The target was O-spanin, with the sequence: MSNWRRVVLSSMIVLGLVGCSSEPYIPPPKIIEISKPIIALPKPVEYCSVRNLSIQVVDNRAYIAIPYSDYIDYSKCTRDYVRYLKDINNTVCYYTNNKGENCK

The starting design was a minibinder: GIVYIPLNLKSKSDDKISIKDLMKVLDSALEKGNFFIILLVIQLMLKHPELPEFFDEIAKLIEKYAKEGKSSEYKEILKFFKEMYQ

The predicted pose of the binder on its target:
Amino acid sequence: MSNWRRVVLSSMIVLGLVGCSSEPYIPPPKIIEISKPIIALPKPVEYCSVRNLSIQVVDNRAYIAIPYSDYIDYSKCTRDYVRYLKDINNTVCYYTNNKGENCK
Amino acid sequence: GIVYIPLNLKSKSDDKISIKDLMKVLDSALEKGNFFIILLVIQLMLKHPELPEFFDEIAKLIEKYAKEGKSSEYKEILKFFKEMYQ
């Protein structure tokens, strides 16, 4: 009587351990990927400066005076700089799931 | 040729434009998000003899707008201003 119970109990434990070990395995065959594509960081843009920047007063009114070629270069630089700032913010928002302070 | 950009400031000479006058222009440009004017005015302030006296006030003005809704762009502009001063 008691030997039968011990044999049955021992067999159930052994089978249970083998069964449990075999079933809960299998890490998914998964390449750990970043859930989001890697976005190239925007290239830094030099600060937009104007070498020949001055103030001139004409008819008692103050103006910023810039040679035309410097004005054209500065206009292009300013547009590129603003784009750079927006791209940096968008990159931060993308990788933080819009949790950054300036993300909407 | 020469391009003239109005500052909406009255003066009899260019040596009488104070940094407080430039701060008024900067304040308006920051409010409007006019980066073209913002960066020009900052460069004028960086060359102005009164800059050390008003540096902290200018930085606080830019920081104010950085907190009010364009903070990512204005945080970088504040960093630019501080870096160029040093």

Nothing was measured in the lab: all structures were predicted, and each outcome was judged by a computed score for the interface.

## Step 1: Strand and helices

The binder substitutions I2->V/I5->K/L22->N/F36->L gave a design far inferior by the score, and the starting design remained the template. I5 had paired its backbone with the target's I64 and rested against target Y71, a face shared with binder F36. Lysine may have suited this greasy patch poorly, but the variant could not be placed reliably and no substitution was isolated.

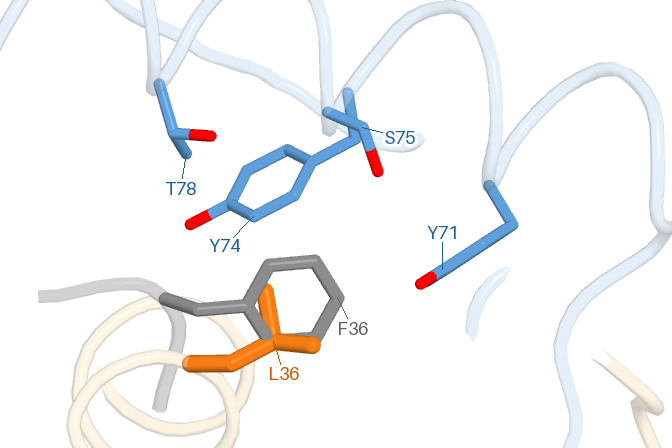
Binder F36->L beside target Y71, Y74, S75 and T78, with the old side chain gray, the new one orange and the target's residues blue. In every panel, a dashed line is a polar contact in that particular model; the description keeps to bonds found in a majority of the models.

## Step 2: Position 76

E76->V left the score about level and was not kept. In the binder's fourth helix, glutamate and valine both lay against the target's L85, so the contact apparently needed no charge.

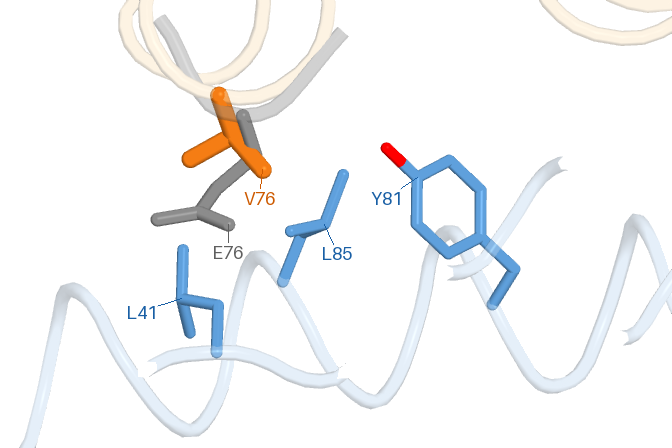
Binder E76->V with target L41, Y81 and L85.

## Step 3: Loop and helices

S11->A/F36->S/I37->K/F80->H was superior by the score and became the template. In the binder's loop, A11 kept its backbone hydrogen bond to target N60 and reached V57. S36, in the second helix, gave up phenylalanine's contacts with target Y71, S75 and T78 but retained a backbone hydrogen bond involving Y74. Position 37 made no lasting contact either way.

The smaller, polar H80 traded target Y47 for a hydrogen bond to Y81, while binder L39 picked up Y47. The helices may have seated more comfortably, though these substitutions were not separated here.

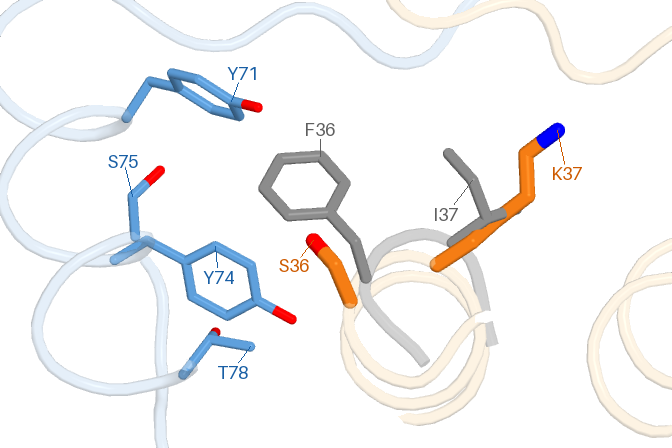
Binder F36->S/I37->K with target Y71, Y74, S75 and T78.

## Step 4: Around the tyrosines

By the score, Y4->F/L39->V/I77->R/H80->Y was inferior, and it was dropped. Lacking a hydroxyl, binder F4 lost the hydrogen bond to target Q56. The shorter V39 touched target Y74 instead of Y47 and Y81. R77 left target L85 and Y80 left target Y81, both moving to Y47. Any of these losses could have mattered.

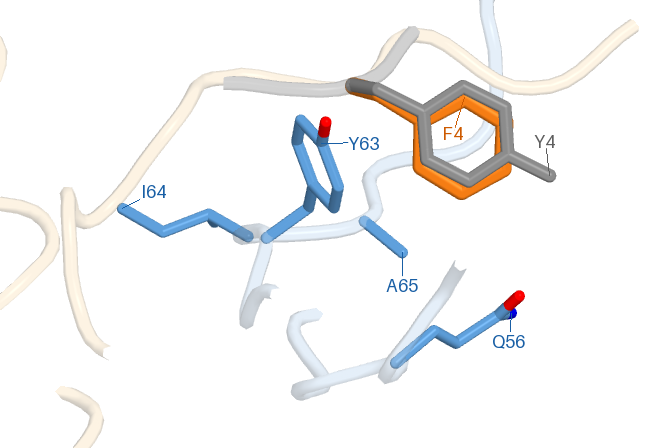
Binder Y4->F with target Q56, Y63, I64 and A65, the old binder laid onto the new pose.

## Step 5: Position 35

F35->Y proved superior by the score and was carried forward. Both rings, in the binder's second helix, lay against target V82 and L85, and the hydroxyl found no evident partner. Elsewhere, binder E73 gained a salt bridge to target K86 and L39 reached target Y74, while two hydrogen bonds disappeared. The benefit may have been indirect.

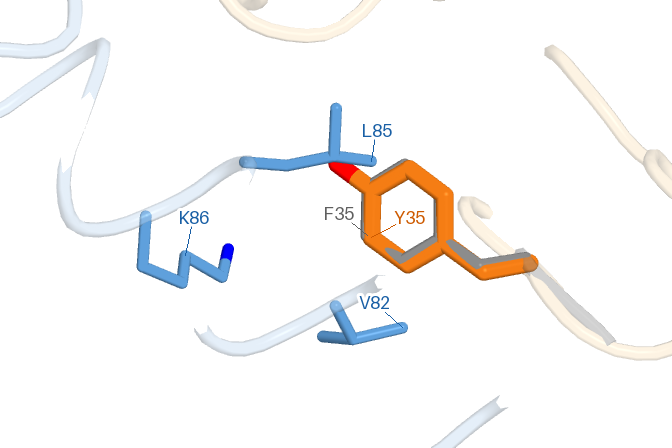
Binder F35->Y with target V82, L85 and K86.

## Step 6: Position 39

With L39->K the design was inferior by the score, so leucine stayed. Lysine kept the contacts with target Y47, Y74 and Y81 and even added C48 and T78. Burying a charge among those rings probably cost more than the extra reach returned.

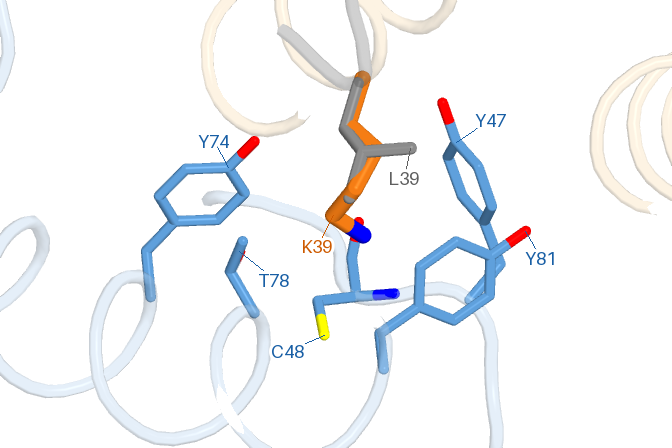
Binder L39->K with target Y47, C48, Y74, T78 and Y81.

## Step 7: The N-terminal segment

G1->L/I2->M/P6->Y/D14->R scored about the same as the template, which was retained. Binder L1 added side-chain contact with target Y68, M2 covered target A65 to P67 as isoleucine had, Y6 extended to target R61, and R14 met target I55. The strand's backbone pairing survived, and the extra bulk brought no net gain.

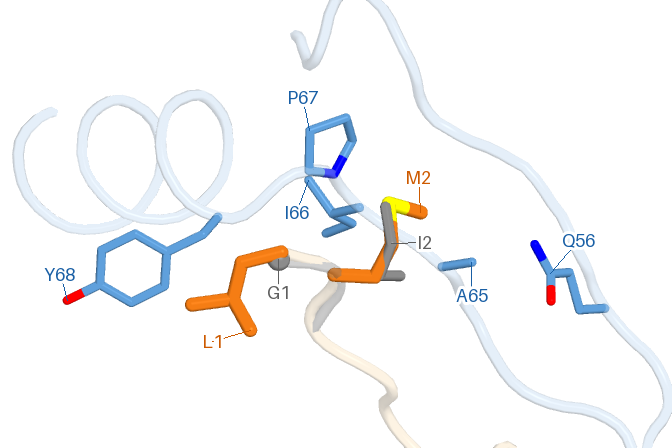
Binder G1->L/I2->M with target Q56, A65, I66, P67 and Y68.

## Step 8: Positions 6, 14 and 68

The score hardly moved with P6->A/D14->E/E68->S, and the template stood. Binder A6 touched target Y63 just as proline had. The longer E14 spread along target I55, Q56 and V57, where aspartate had only grazed V57. Binder position 68 remained at the fringe, near target E101.

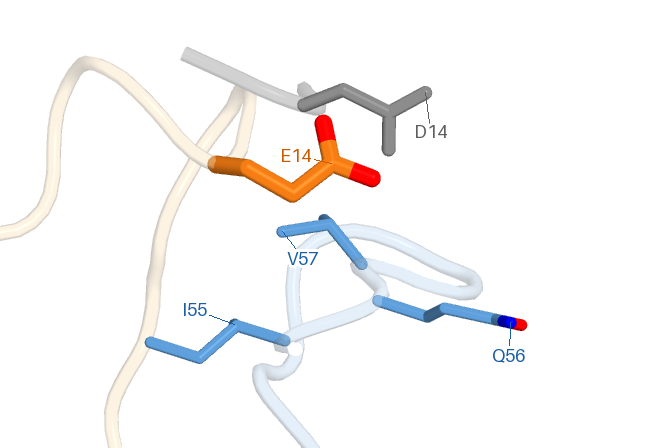
Binder D14->E with target I55, Q56 and V57.

## Step 9: Three leucines

L7->I/L22->E/L39->R came out far inferior by the score and was discarded. Binder I7, branched close to the backbone, lost leucine's backbone hydrogen bond to target A62 and its contacts with I55 and Y63. E22 remained marginal to the interface. R39 lost the hydrogen bond to target Y47 and the contact with Y74. As in step 6, a charge sat among the tyrosines, though it need not explain the whole fall.

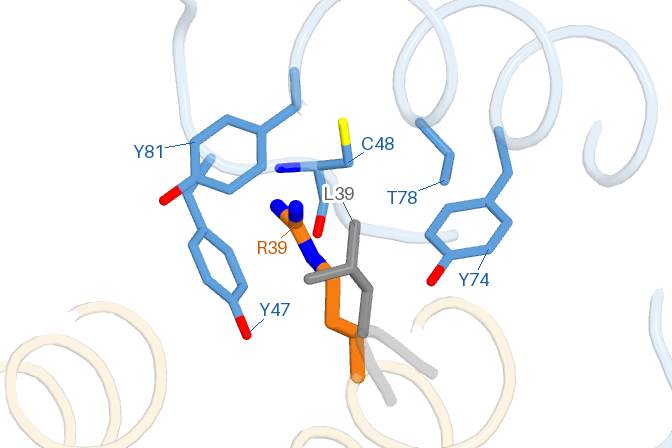
Binder L39->R with target Y47, C48, Y74, T78 and Y81.

## Step 10: Position 71

S71->N made no appreciable difference to the score and was not adopted. Neither polar side chain, on the binder's fourth helix, engaged the target consistently.

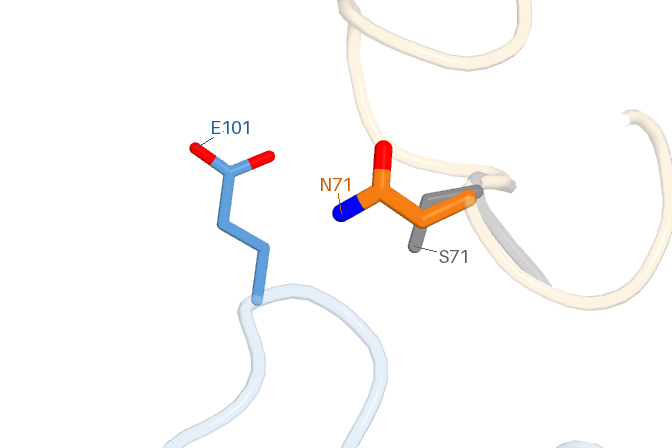
Binder S71->N with target E101.

## Step 11: Positions 4, 5, 47 and 69

Y4->R/I5->S/K47->V/G69->T was far inferior by the score and was rejected. In the template, binder Y4 had hydrogen-bonded to target Q56 and covered Y63 and A65, while I5 lay against target I64 and Y71. Binder K47 had bonded to the backbone of target L53, and G69 was peripheral. As in step 1, a variant with a polar residue at position 5 had no dependable placement, which suggested, without proving, a need for a hydrophobic side chain there.

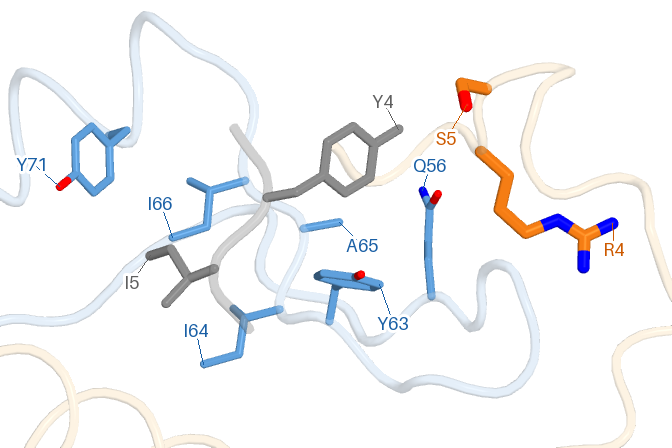
Binder Y4->R/I5->S with target Q56, Y63, I64, A65, I66 and Y71, the variant laid onto the template's pose.

## Step 12: Position 14

D14->A was on a par with the template by the score and was set aside. Alanine rested against target I55 instead of brushing V57. Like arginine and glutamate before it, it was tolerated, suggesting that this binder loop position was undemanding.

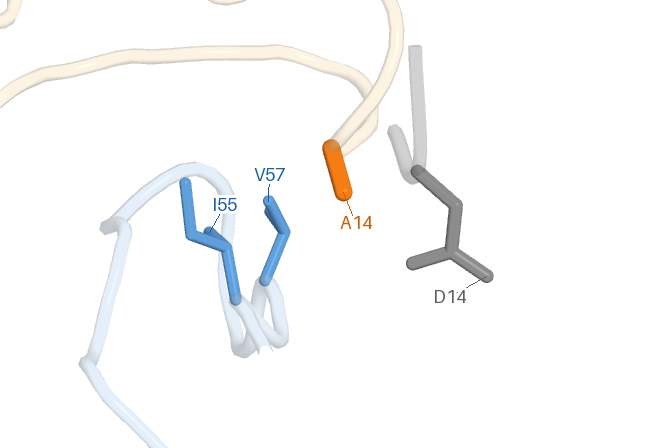
Binder D14->A with target I55 and V57.

## Step 13: Position 84

The score rated M84->G inferior, and methionine was retained. Near the end of the binder's fourth helix, it had rested on target Y47. Glycine lost that contact, and so did binder L39. Binder H80 and E83 engaged the ring instead, apparently without compensating. Glycine may also have loosened the helix.

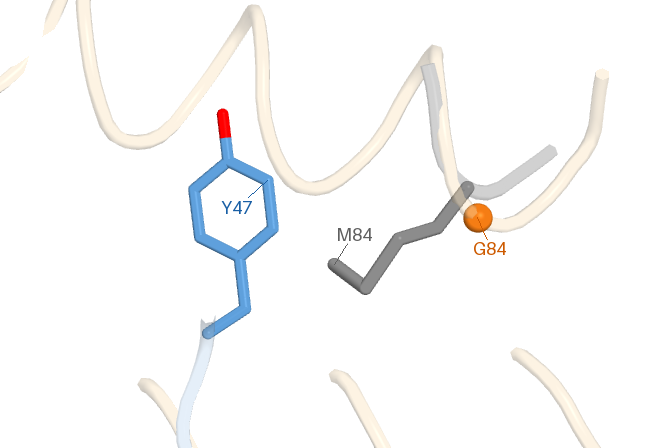
Binder M84->G with target Y47.

## Step 14: The second and fourth helices

Q43->P/L44->I/E76->P yielded a design far inferior by the score, leaving the template in place. Binder P43 lost glutamine's hydrogen bond to the backbone of target V50, along with contacts to S49 and L53. I44 kept leucine's partners, target L53, I55 and I64, while P76 lost target Y84. Proline cannot donate a helical backbone hydrogen bond, so both helices may have been distorted.

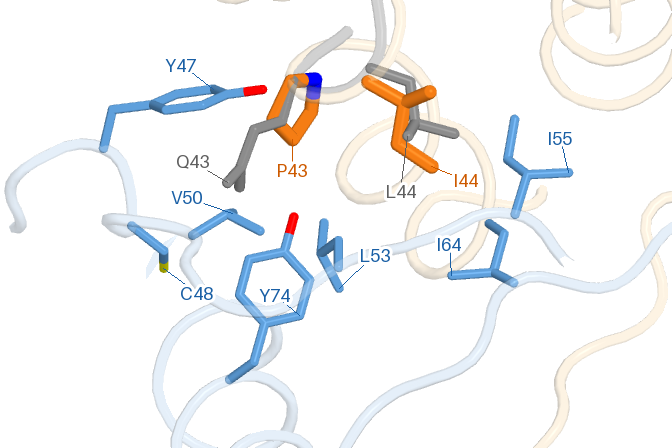
Binder Q43->P/L44->I with target Y47, C48, V50, L53, I55, I64 and Y74.

## Step 15: Position 2

I2->L was roughly equivalent by the score and was not taken up. Leucine touched only target P67, where isoleucine had also met A65 and I66, so those contacts at the start of the binder's strand seemed dispensable.

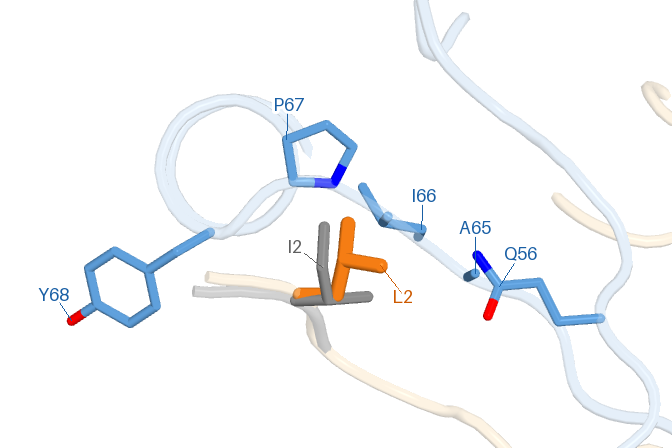
Binder I2->L with target Q56, A65, I66, P67 and Y68.

## Step 16: Position 36

S36->F, which restored the starting residue, was inferior by the score, and serine stayed. The ring regained target Y71, S75 and T78, but binder L39 lost target Y74 and binder I5 lost target I64. The bulk may have wedged the surfaces apart. This isolated reversal suggested that serine had contributed to the gain in step 3.

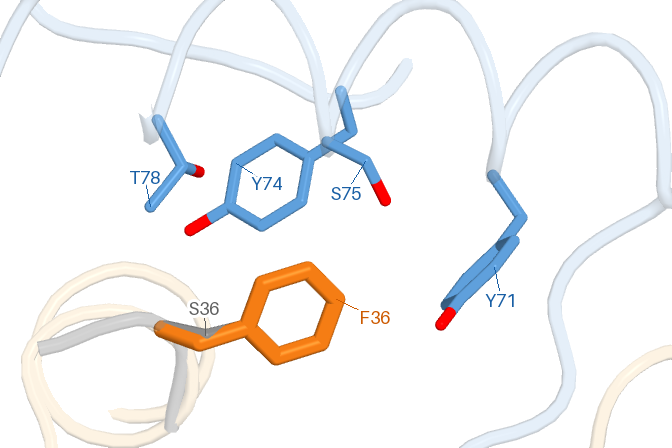
Binder S36->F with target Y71, Y74, S75 and T78.

## Step 17: Position 9

L9->W alone made the design far inferior by the score, and it was abandoned. In the loop after the binder's strand, tryptophan kept the backbone hydrogen bond to target A62 and added side-chain contact there. The contacts did not explain so large a fall; perhaps the indole disturbed the binder's own fold.

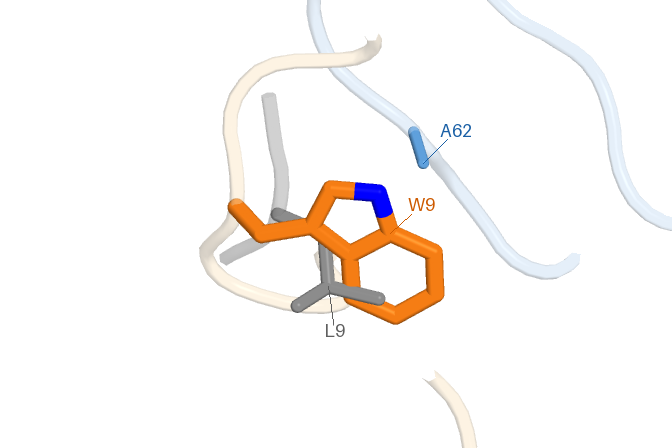
Binder L9->W with target A62.

## Step 18: Positions 12, 36 and 38

By the score, K12->E/S36->F/I38->W was far inferior, and none of it was kept. Binder position 12 stayed at the margin of target V57 and N60. F36 again lay across target Y71, Y74, S75 and T78, and W38 lost isoleucine's slight contact with target Y47. Binder L39 and I42 also loosened their hold on Y47. F36 had cost less alone, so the other substitutions probably added to the loss.

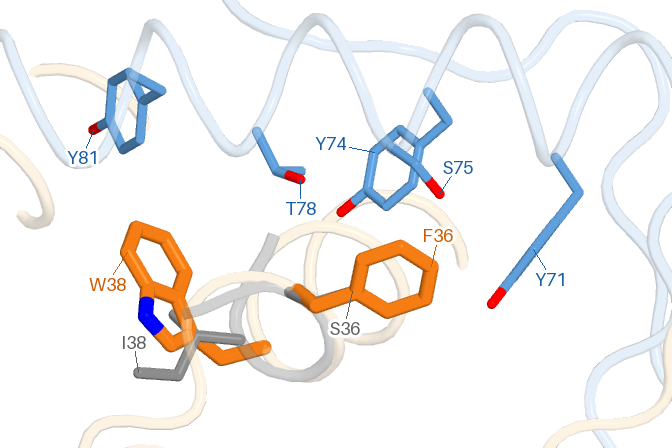
Binder S36->F/I38->W with target Y71, Y74, S75, T78 and Y81.

## Step 19: The loop and fourth helix

D14->A/S72->V/E76->V was superior by the score and became the template. Binder A14 again met target I55. V72 exchanged serine's hydrogen bond to target N89 for contact with I88, N89 and V92, and V76 gave up a hydrogen bond to target Y84 while staying against Y84 and L85. The valines plausibly matched this largely hydrophobic face of the target's helix. D14->A and E76->V had each been neutral alone, the latter on an earlier template, pointing to V72 or the combination.

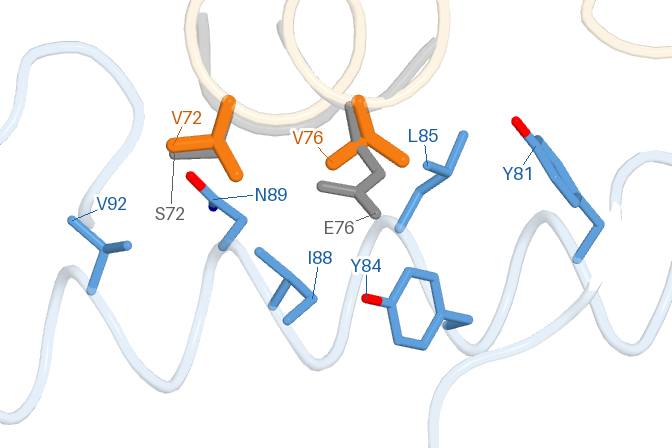
Binder S72->V/E76->V with target Y81, Y84, L85, I88, N89 and V92.

## What the predictions favored

The best design, far superior to the start by the score and with a confidently predicted interface, was: GIVYIPLNLKAKSADKISIKDLMKVLDSALEKGNYSKILLVIQLMLKHPELPEFFDEIAKLIEKYAKEGKSVEYKVILKHFKEMYQ

It carried S11->A/D14->A/F35->Y/F36->S/I37->K/S72->V/E76->V/F80->H.

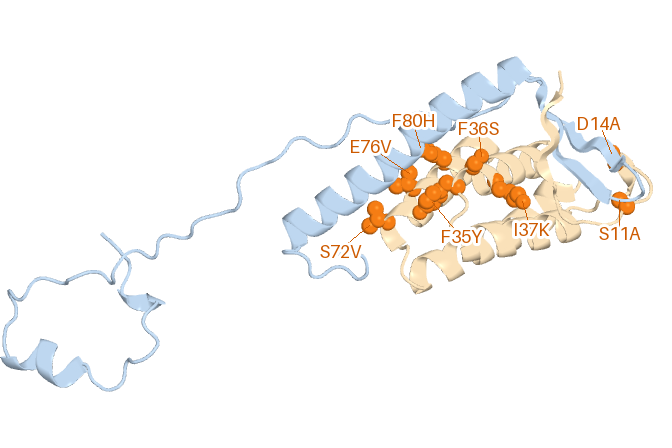
The whole final complex, with the target pale blue, the binder pale orange and the side chains that differ from the start as orange spheres.

The predictions favored a binder strand paired with target A62 to Y68, with tyrosine at binder position 4 and hydrophobic I5 and L7, although these were only changed in groups. Binder positions 1, 2, 6 and 14 were permissive.

On the binder's second helix, they favored tyrosine at 35, a small serine at 36 and uncharged leucine at 39 among the target's tyrosines. Binder Q43 and K47 bonded to the target's backbone, while L40 and L44 provided hydrophobic contact around target I64. On the fourth helix, the preferred set was valines at 72 and 76 against the target's Y84 to V92 face, histidine at 80 bonded to target Y81, and methionine at 84 on target Y47.

The predictions argued against tryptophan at binder position 9, phenylalanine at 36, positive charge at 39 and glycine at 84. Less directly, they disfavored polar residues at 5 and prolines within the contacting helices.